# Substitutions in a minibinder against an HscB homolog

The starting design is a 93-residue minibinder that lays its second and third helices against a gammaproteobacterial homolog of the co-chaperone HscB. All structures and binding effects here are computed from modelled interfaces, not measured.

Target sequence: MQATDLTSSYFELFGLPVCFDIDTRALAERYRELQRVVHPDRFATAADAERRLSMQLATRVNEGFRTLKDPLARARYLLELKGVALDDADTRLDGGFLMQQMELRERMDAVKGSADAGQRLHELHGDIRQLERQLVDELATLFADGSPQALRQARDASRKLQFFHRLGEELAQLDDELAGS

Starting binder: SDAAFTAGMSPKERKENRKEKELFAAGASIARRIIRKLADPDISPPMRRAIVNAFKLLVAYMKGALKQMKHPERAKKQQENIKHAEKVIKKNS

Here is the predicted structure of the unmutated complex.
Amino acid sequence: MQATDLTSSYFELFGLPVCFDIDTRALAERYRELQRVVHPDRFATAADAERRLSMQLATRVNEGFRTLKDPLARARYLLELKGVALDDADTRLDGGFLMQQMELRERMDAVKGSADAGQRLHELHGDIRQLERQLVDELATLFADGSPQALRQARDASRKLQFFHRLGEELAQLDDELAGS
Amino acid sequence: SDAAFTAGMSPKERKENRKEKELFAAGASIARRIIRKLADPDISPPMRRAIVNAFKLLVAYMKGALKQMKHPERAKKQQENIKHAEKVIKKNS
């Protein structure tokens, strides 16, 4: 079943403006309410057809929520809505950023075997979150500008954010390894 | 009763009628829930818009199901349900 033309963007589905800087608390509140509206009150006793239809509607709501709640997914979605090709094969990034990434990976490698591994890990988490926050703030500025050059810069910033998401996953794995030891 | 409508039907026709009846009931049940929620005057305007947009998704399903309905009285009721839903959407848009 295809969505109607009136529900073509996830921003509209949640009654949000089509922009990068959205109220994520409002998003979460509307997500919870839409889920309550589309699910049967007594799921165990609902007919199979009602459960399937409810799940189809819920799936659409869930896809929209996952896309908008995460700044990276939101940025990529908004670039597509604005007609900017993401060109995932283009991996060009400036040398300053690549140097920064290399330094962070060296710090991460140094955590194992150090006497203060827990403190180093805590500081690394904090530094990465700060760098991610700065990048998300940059995305907000670029999307507010909205010029073609700003949108290309937003595409570049979203690529950098992908690197931080990957680095965060690696750091979480290191956390698990040290806790399990 | 559903038994009166299945009189004279083949086993295949009765199975198709049961599926159609269940799909109709499913759409009607979810629509009633949405309509009750929209009747709450305390819903914020942005939340009202979000619920309306979810209702439009359900209406699209109901229209698709109507095109496949064979039971004439059920189809008439589905048309009435769709018209009612569209009126509620308009009022809340």
């Amino acid at each position: 079943m295809q969505a109607t033309d009136l529900t073509s963007s996830y921003f509209e589905l949640f009654g949000l403006p089509v922009c990068f800087d959205i109220d994520t608390r409002a998003l979460a509140e509307r997500y919870r309410e839409l889920q309550r509206v589309v699910h049967p009150d007594r799921f165990a006793t609902a007919a199979d057809a009602e459960r399937r239809l409810s799940m189809q509607l819920a799936t659409r709501v869930n896809e929209g929520f996952r896309t908008l709640k995460d700044p990276l997914a939101r940025a990529r979605y908004l670039l597509e809505l604005k007609g900017v090709a993401l060109d995932d094969a283009d991996t060009r990034l400036d040398g300053g950023f690549l140097m920064q990434q290399m330094e962070l990976r060296e710090r991460m490698d140094a955590v194992k075997g150090s006497a203060d591994a827990g403190q180093r890990l805590h500081e690394l988490h904090g530094d990465i979150r700060q760098l991610e926050r700065q990048l998300v703030d940059e995305l907000a500025t670029l999307f507010a500008d909205g010029s073609p050059q700003a949108l290309r810069q937003a595409r570049d910033a979203s690529r950098k954010l992908q690197f931080f998401h990957r680095l965060g996953e690696e750091l979480a794995q290191l956390d698990d390894e040290l806790a399990g030891s | 009763s559903d038994a009166a409508f299945t009189a004279g039907m083949s086993p295949k026709e009765r199975k198709e009628n049961r599926k159609e009846k269940e799909l109709f009931a499913a759409g009607a049940s979810i629509a009633r829930r949405i309509i009750r929620k929209l009747a709450d005057p305390d819903i914020s305007p942005p939340m009202r818009r979000a619920i309306v947009n979810a209702f439009k998704l359900l209406v699209a399903y109901m229209k698709g199901a109507l095109k496949q309905m064979k039971h004439p009285e059920r189809a008439k009721k589905q048309q009435e349900n769709i018209k009612h839903a569209e009126k509620v959407i308009k009022k809340n848009s």

On binder helix 2, L23, A26, I30 and I34 cover a nonpolar surface that includes target V37, A49, L53 and L57, while binder R33 and K37 form salt bridges with target E50 and E33. Helix 3 runs from binder P46, against target R30, to binder Y61, against target L53. Substitutions always refer to the binder.

## 1. E22→F/K37→E/L58→D

Binder E22 grazes target A49, K37 pairs with target E33, and L58 rests on target L53. When introduced into this binder, the substitutions are predicted to impair binding. No reliable pose emerges. Plausibly, the new glutamate repels target E33 and the aspartate puts charge against a leucine.

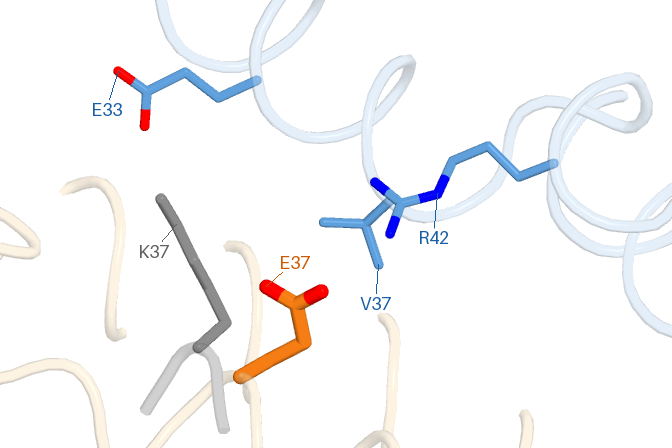
K37→E near target E33, V37 and R42, with the old side chain gray, the new one orange and target residues blue. Each close-up shows one of several predicted models, with close polar atoms joined by dashes; some don't hold up in repeat predictions, and the text doesn't count them.

## 2. A60→W

Binder A60 lightly touches target M1, Q2 and T4. In this model, A60→W appears to leave the binder no better or worse at binding. The tryptophan reaches target L6, and binder L57 and Y61 meet target L57, but binder L23 and L58 lose packing. The gains and losses may cancel.

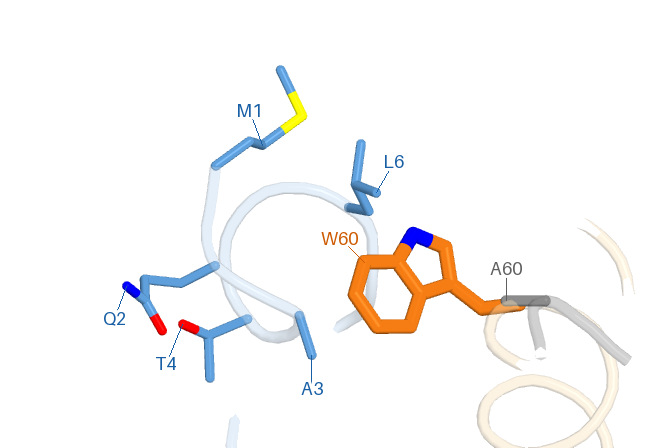
A60→W near target M1, Q2, T4 and L6.

## 3. G27→N/N53→F

Binder G27 skims target L53, while N53 hydrogen-bonds to the backbone of target E12 and leans on target L13. When the pair is applied, contact with the target should weaken. The model cannot place this mutant confidently. Either larger side chain could crowd the interface.

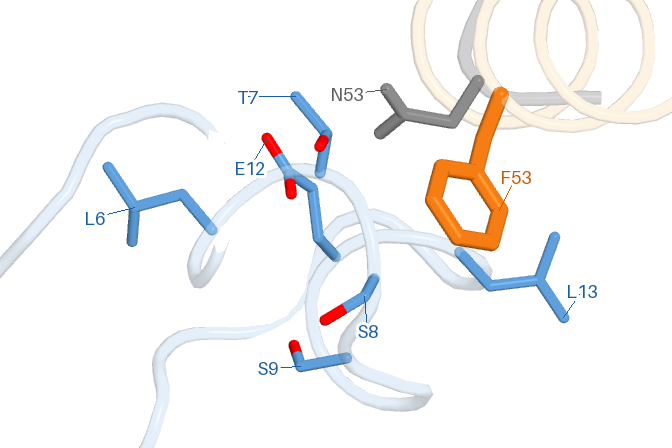
N53→F near target L6, S8, E12 and L13.

## 4. L58→M

Binder L58, on helix 3, sits against target L53. The L58→M mutant's predicted engagement likely remains steady. Methionine meets target L57 instead, apparently an even trade of nonpolar contacts, although binder R33 loses its hydrogen bond to the backbone of target V37.

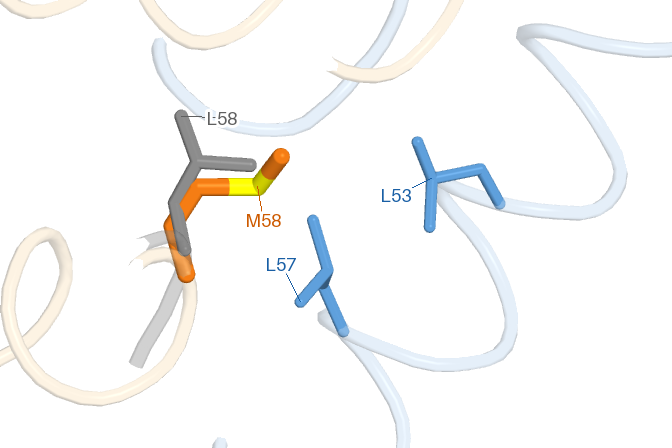
L58→M near target L53 and L57.

## 5. R33→K/R49→I/L57→P

Binder R33 pairs with target E50 and hydrogen-bonds to the target backbone at V37 and H39. Binder R49 brushes target G15, and binder L57 lies against target R60. In the model, this form performs worse than the running best. Its pose is uncertain. Proline may distort helix 3, though its effect is not isolated.

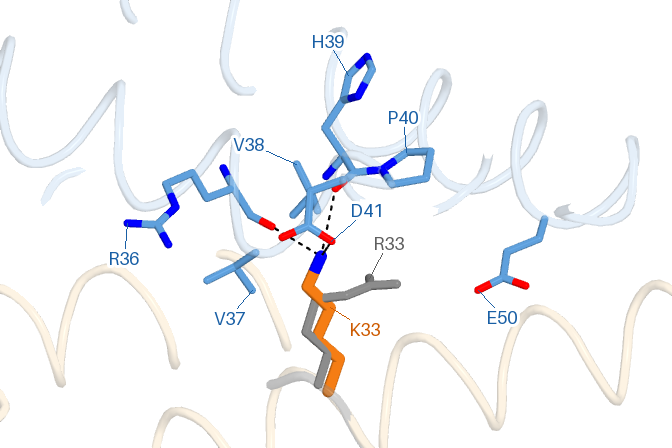
R33→K near target V37, H39 and E50.

## 6. E22→L

Binder E22, on helix 2, only just reaches target A49. When introduced into this binder, E22→L has no predicted effect on binding. Leucine makes the same marginal contact, suggesting that the position contributes little in this pose. The starting design remains the running best.

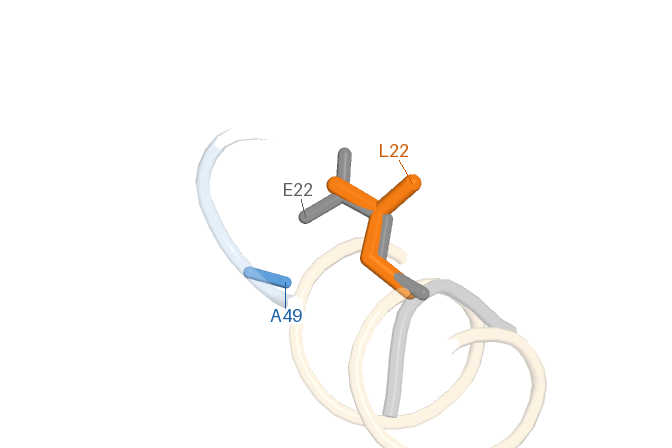
E22→L beside target A49.

## 7. M9→L/R33→I/M47→R

Binder M9 lies in a loop without lasting target contact, R33 holds target E50 and nearby backbone, and M47 rests on target E29, R30 and E33. In this model, the substitutions appear to leave the binder better at binding, and all three are carried forward.

The pose shifts. Binder I33 and I30 settle on target F43, and binder E22 gains a salt bridge with target R52. The new packing and charge pair may outweigh the contacts lost by binder L23, I30 and I34, and the approach of R47 to the positive target R42. No single substitution can be credited.

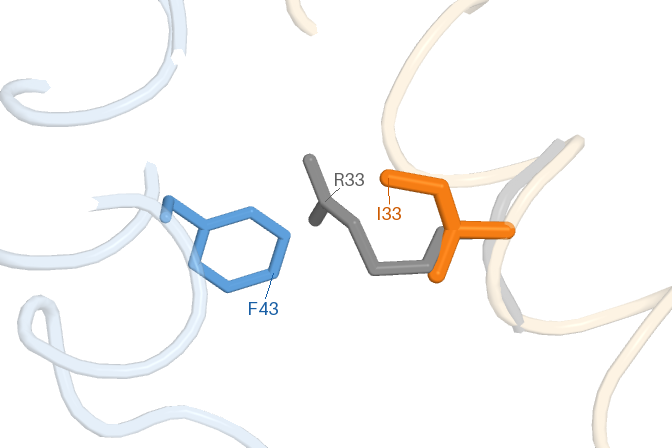
R33→I beside target F43, with the old binder laid onto the new pose.

## 8. E22→Y/L57→D

Binder E22 now pairs with target R52, and binder L57 nestles among target L13, L57 and R60. When both substitutions are applied, modelled contact should weaken greatly. No dependable pose is found, perhaps because a salt bridge is removed while a charge enters a largely nonpolar site.

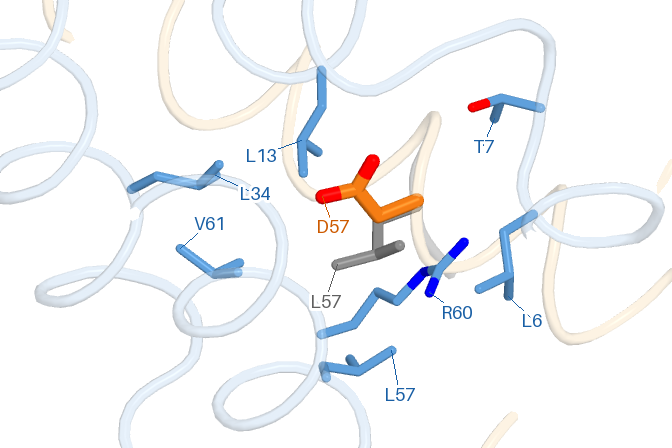
L57→D laid onto the earlier pose, near target L13, L57 and R60.

## 9. G64→E

Binder G64, on helix 3, has no consistent target partner. The G64→E mutant's predicted engagement likely intensifies, and it becomes the running best. Glutamate reaches target M1, while binder Y61 leaves target L53 and binder R47 nears the like-charged target R36. Extra reach or a steadier helix could explain the gain.

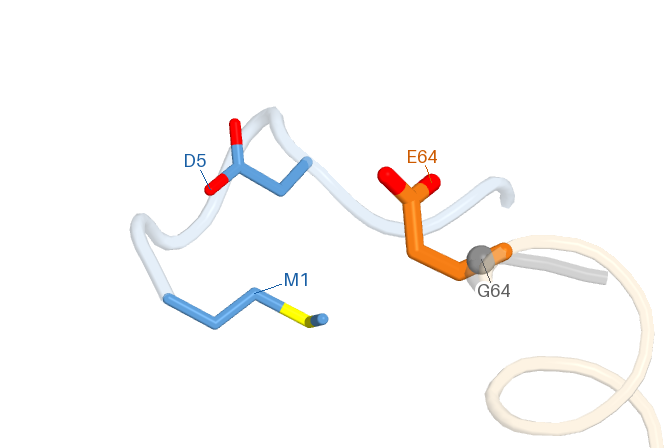
G64→E near target M1 and D5.

## 10. E22→L/I30→V

Binder E22 pairs with target R52, and I30 touches target F43 and L53. This form is predicted to perform far worse than the running best. It finds no convincing pose. E22→L is neutral in mutant 6, but now removes a salt bridge, and the shorter valine may also loosen the packing.

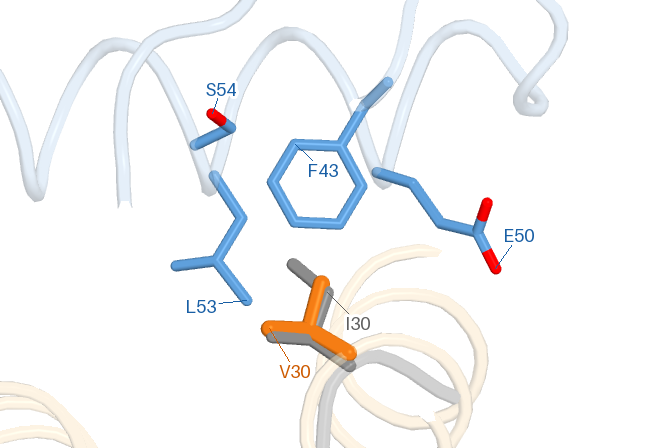
I30→V laid onto the earlier pose, near target F43 and L53.

## 11. A31→Q/R49→E

Binder A31 makes no stable target contact, while R49 lies against target R30 and pairs with target E33. When introduced together, the substitutions are expected to impair binding severely. The pose is unresolved. Glutamate may repel target E33, or glutamine may disturb the binder's own packing.

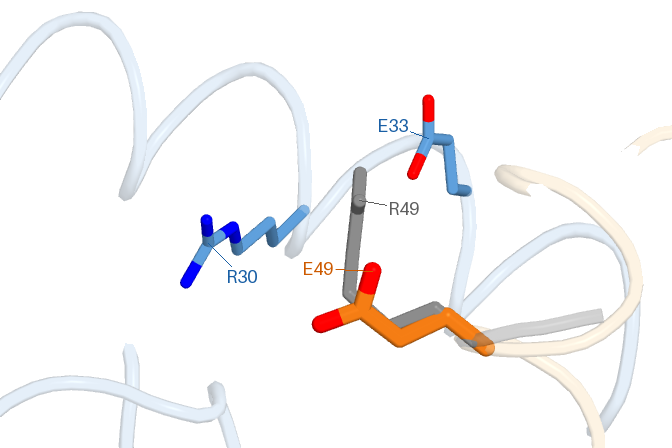
R49→E laid onto the earlier pose, near target R30 and E33.

## 12. I51→Y/A60→E

Binder I51 contacts target V37, and A60 grazes target L6. In this model, the pair appears to leave the binder better at binding, and both are kept. Tyrosine stays on target V37, where binder A50 replaces A54 as a partner. Binder E60 lies against target L6 and hydrogen-bonds to the backbone of target T7. That bond may help secure the target's N-terminal region, though tyrosine could also contribute.

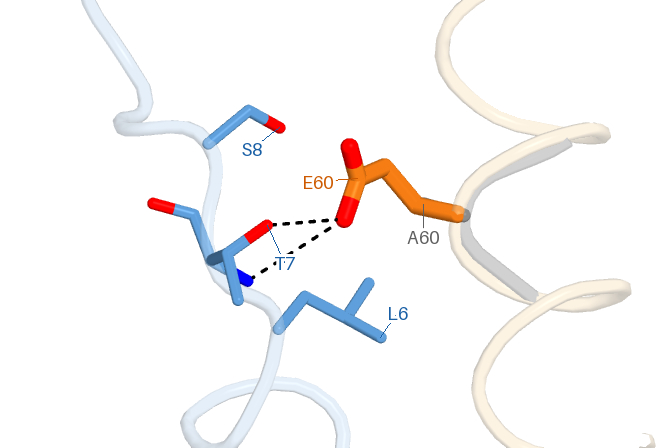
A60→E near target L6, T7 and S8.

## 13. R49→K

Binder R49 bridges to target E33 while touching the positive target R30. When R49→K is applied, modelled contact should persist about unchanged, so arginine stays. Lysine remains against target R30 but loses the salt bridge. Binder R47 may compensate by pairing with target E33 and leaving target R42.

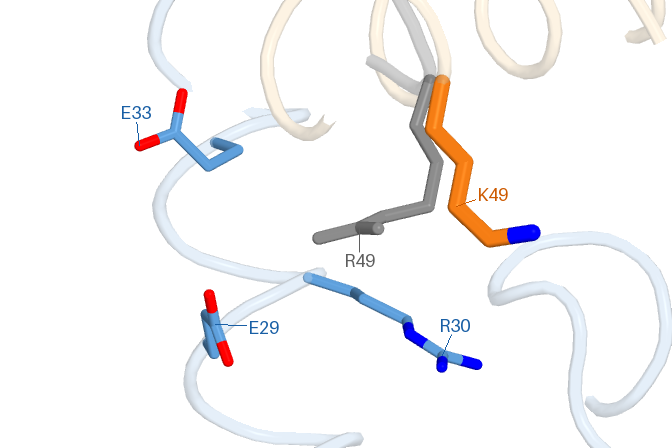
R49→K near target E29, R30 and E33.

## 14. L23→M/R47→V/L58→A

Binder L23 brushes target L53, L58 packs against that same leucine, and R47 lies near target R36 and R42. This mutant's predicted engagement likely fades sharply. No clear pose results. Lost nonpolar bulk at position 58 may outweigh any relief of repulsion at 47, but the effects cannot be separated.

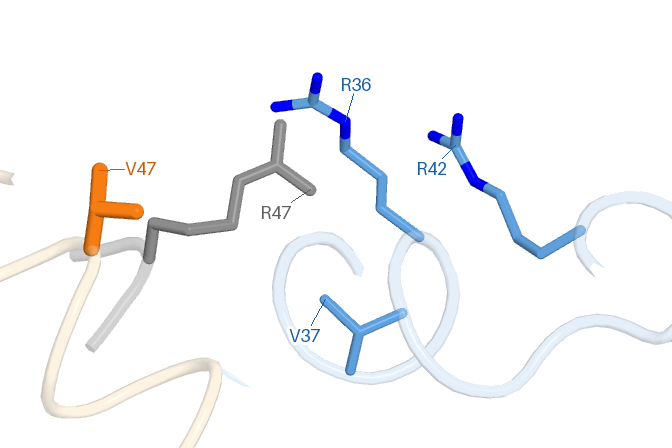
R47→V laid onto the earlier pose, near target R36, V37 and R42.

## 15. L57→W

Binder L57 fits among target L13, L57 and R60. In the model, the L57→W form performs far worse than the running best. It cannot be placed reliably, probably because the indole ring is too large for this site.

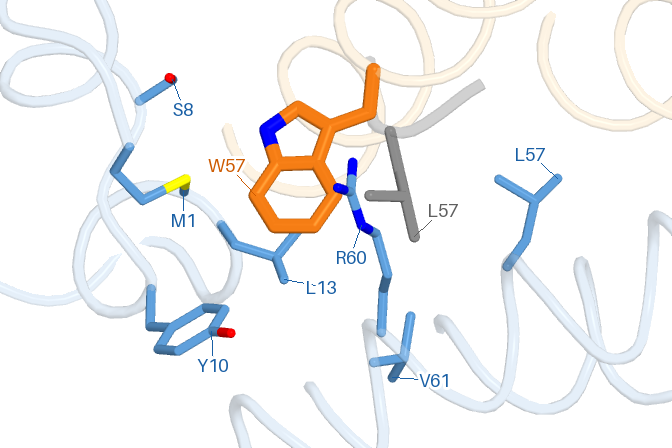
L57→W near target L13, L57, R60 and V61.

## 16. E22→W

Binder E22 forms a salt bridge with target R52. When introduced into this binder, E22→W is predicted to impair binding greatly. Tryptophan rests on target A49, apparently a poor replacement for the charge pair. This fits mutants 8 and 10, and the tolerance of leucine before the bridge forms.

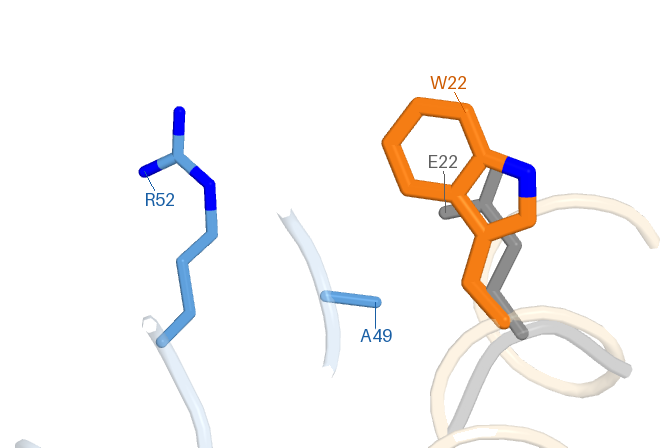
E22→W near target A49 and R52.

## 17. A54→W

Binder A54 lightly touches target L34, V37 and V38. In this model, A54→W appears to leave the binder far worse at binding. No trustworthy pose remains. Alanine's light contact probably reflects a narrow gap, which tryptophan would wedge open.

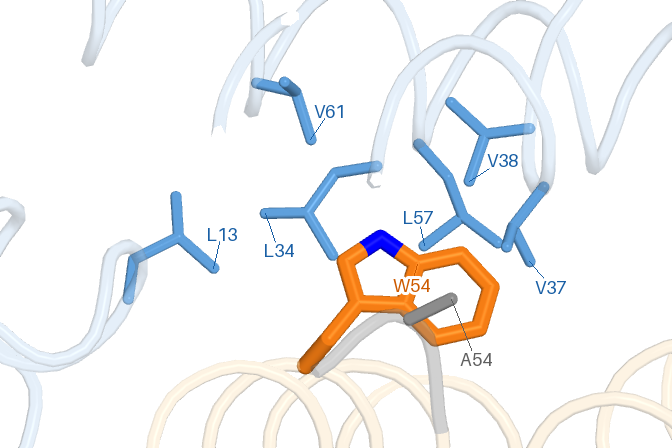
A54→W near target L34, V37 and V38.

## 18. N53→L

Binder N53 now only skims target E12, L13, F14, G15 and L34. When N53→L is applied, modelled contact should strengthen, and the substitution is kept. Leucine settles on target F14 and L34, a nonpolar patch that probably suits it better than an amide. Binder R47 leaves target R42 and takes over the bridge to target E33 from binder R49, while binder E64 meets the like-charged target D5.

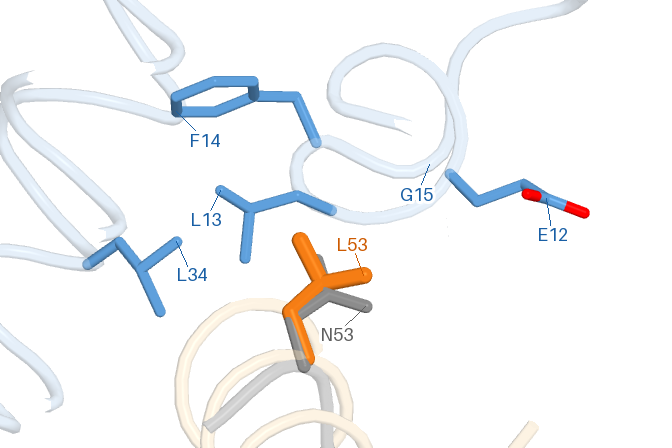
N53→L near target L13, F14 and L34.

## The final design and what the target wants

Mutant 18 is the overall best, predicted to bind far better than the start and with a confidently modelled interface. It carries M9→L/R33→I/M47→R/I51→Y/N53→L/A60→E/G64→E.

Final binder: SDAAFTAGLSPKERKENRKEKELFAAGASIARIIIRKLADPDISPPRRRAYVLAFKLLVEYMKEALKQMKHPERAKKQQENIKHAEKVIKKNS

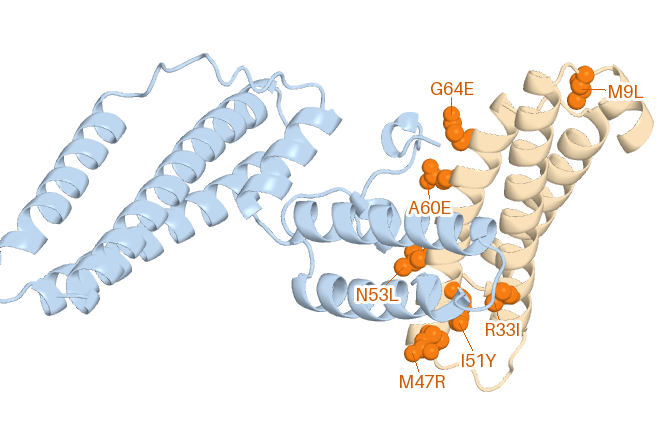
The final complex, with the target pale blue, the binder pale orange and side chains that differ from the start as orange spheres.

The predictions favor a core of medium-sized nonpolar side chains. Binder I30 and I33 cover target F43, binder L53 covers target F14 and L34, binder L57 meets target L13 and L57, and binder L58 meets target L53. Binder A50 and Y51 rest on target V37.

Around this core, they favor polar groups with specific partners: binder E22 with target R52, binder S29 with target E50, an arginine at binder 47 or 49 with target E33, and binder E60 with target T7 and S8. Glutamate is preferred to glycine at binder 64. Among the retained substitutions, only G64→E and N53→L are tested alone.

The predictions argue against tryptophan at binder 54 or 57 and against losing the salt bridge at 22. Less certainly, since they come with other substitutions, they disfavor aspartate at 57 or 58, proline at 57, glutamate at 49, and shorter side chains at 30 or 58.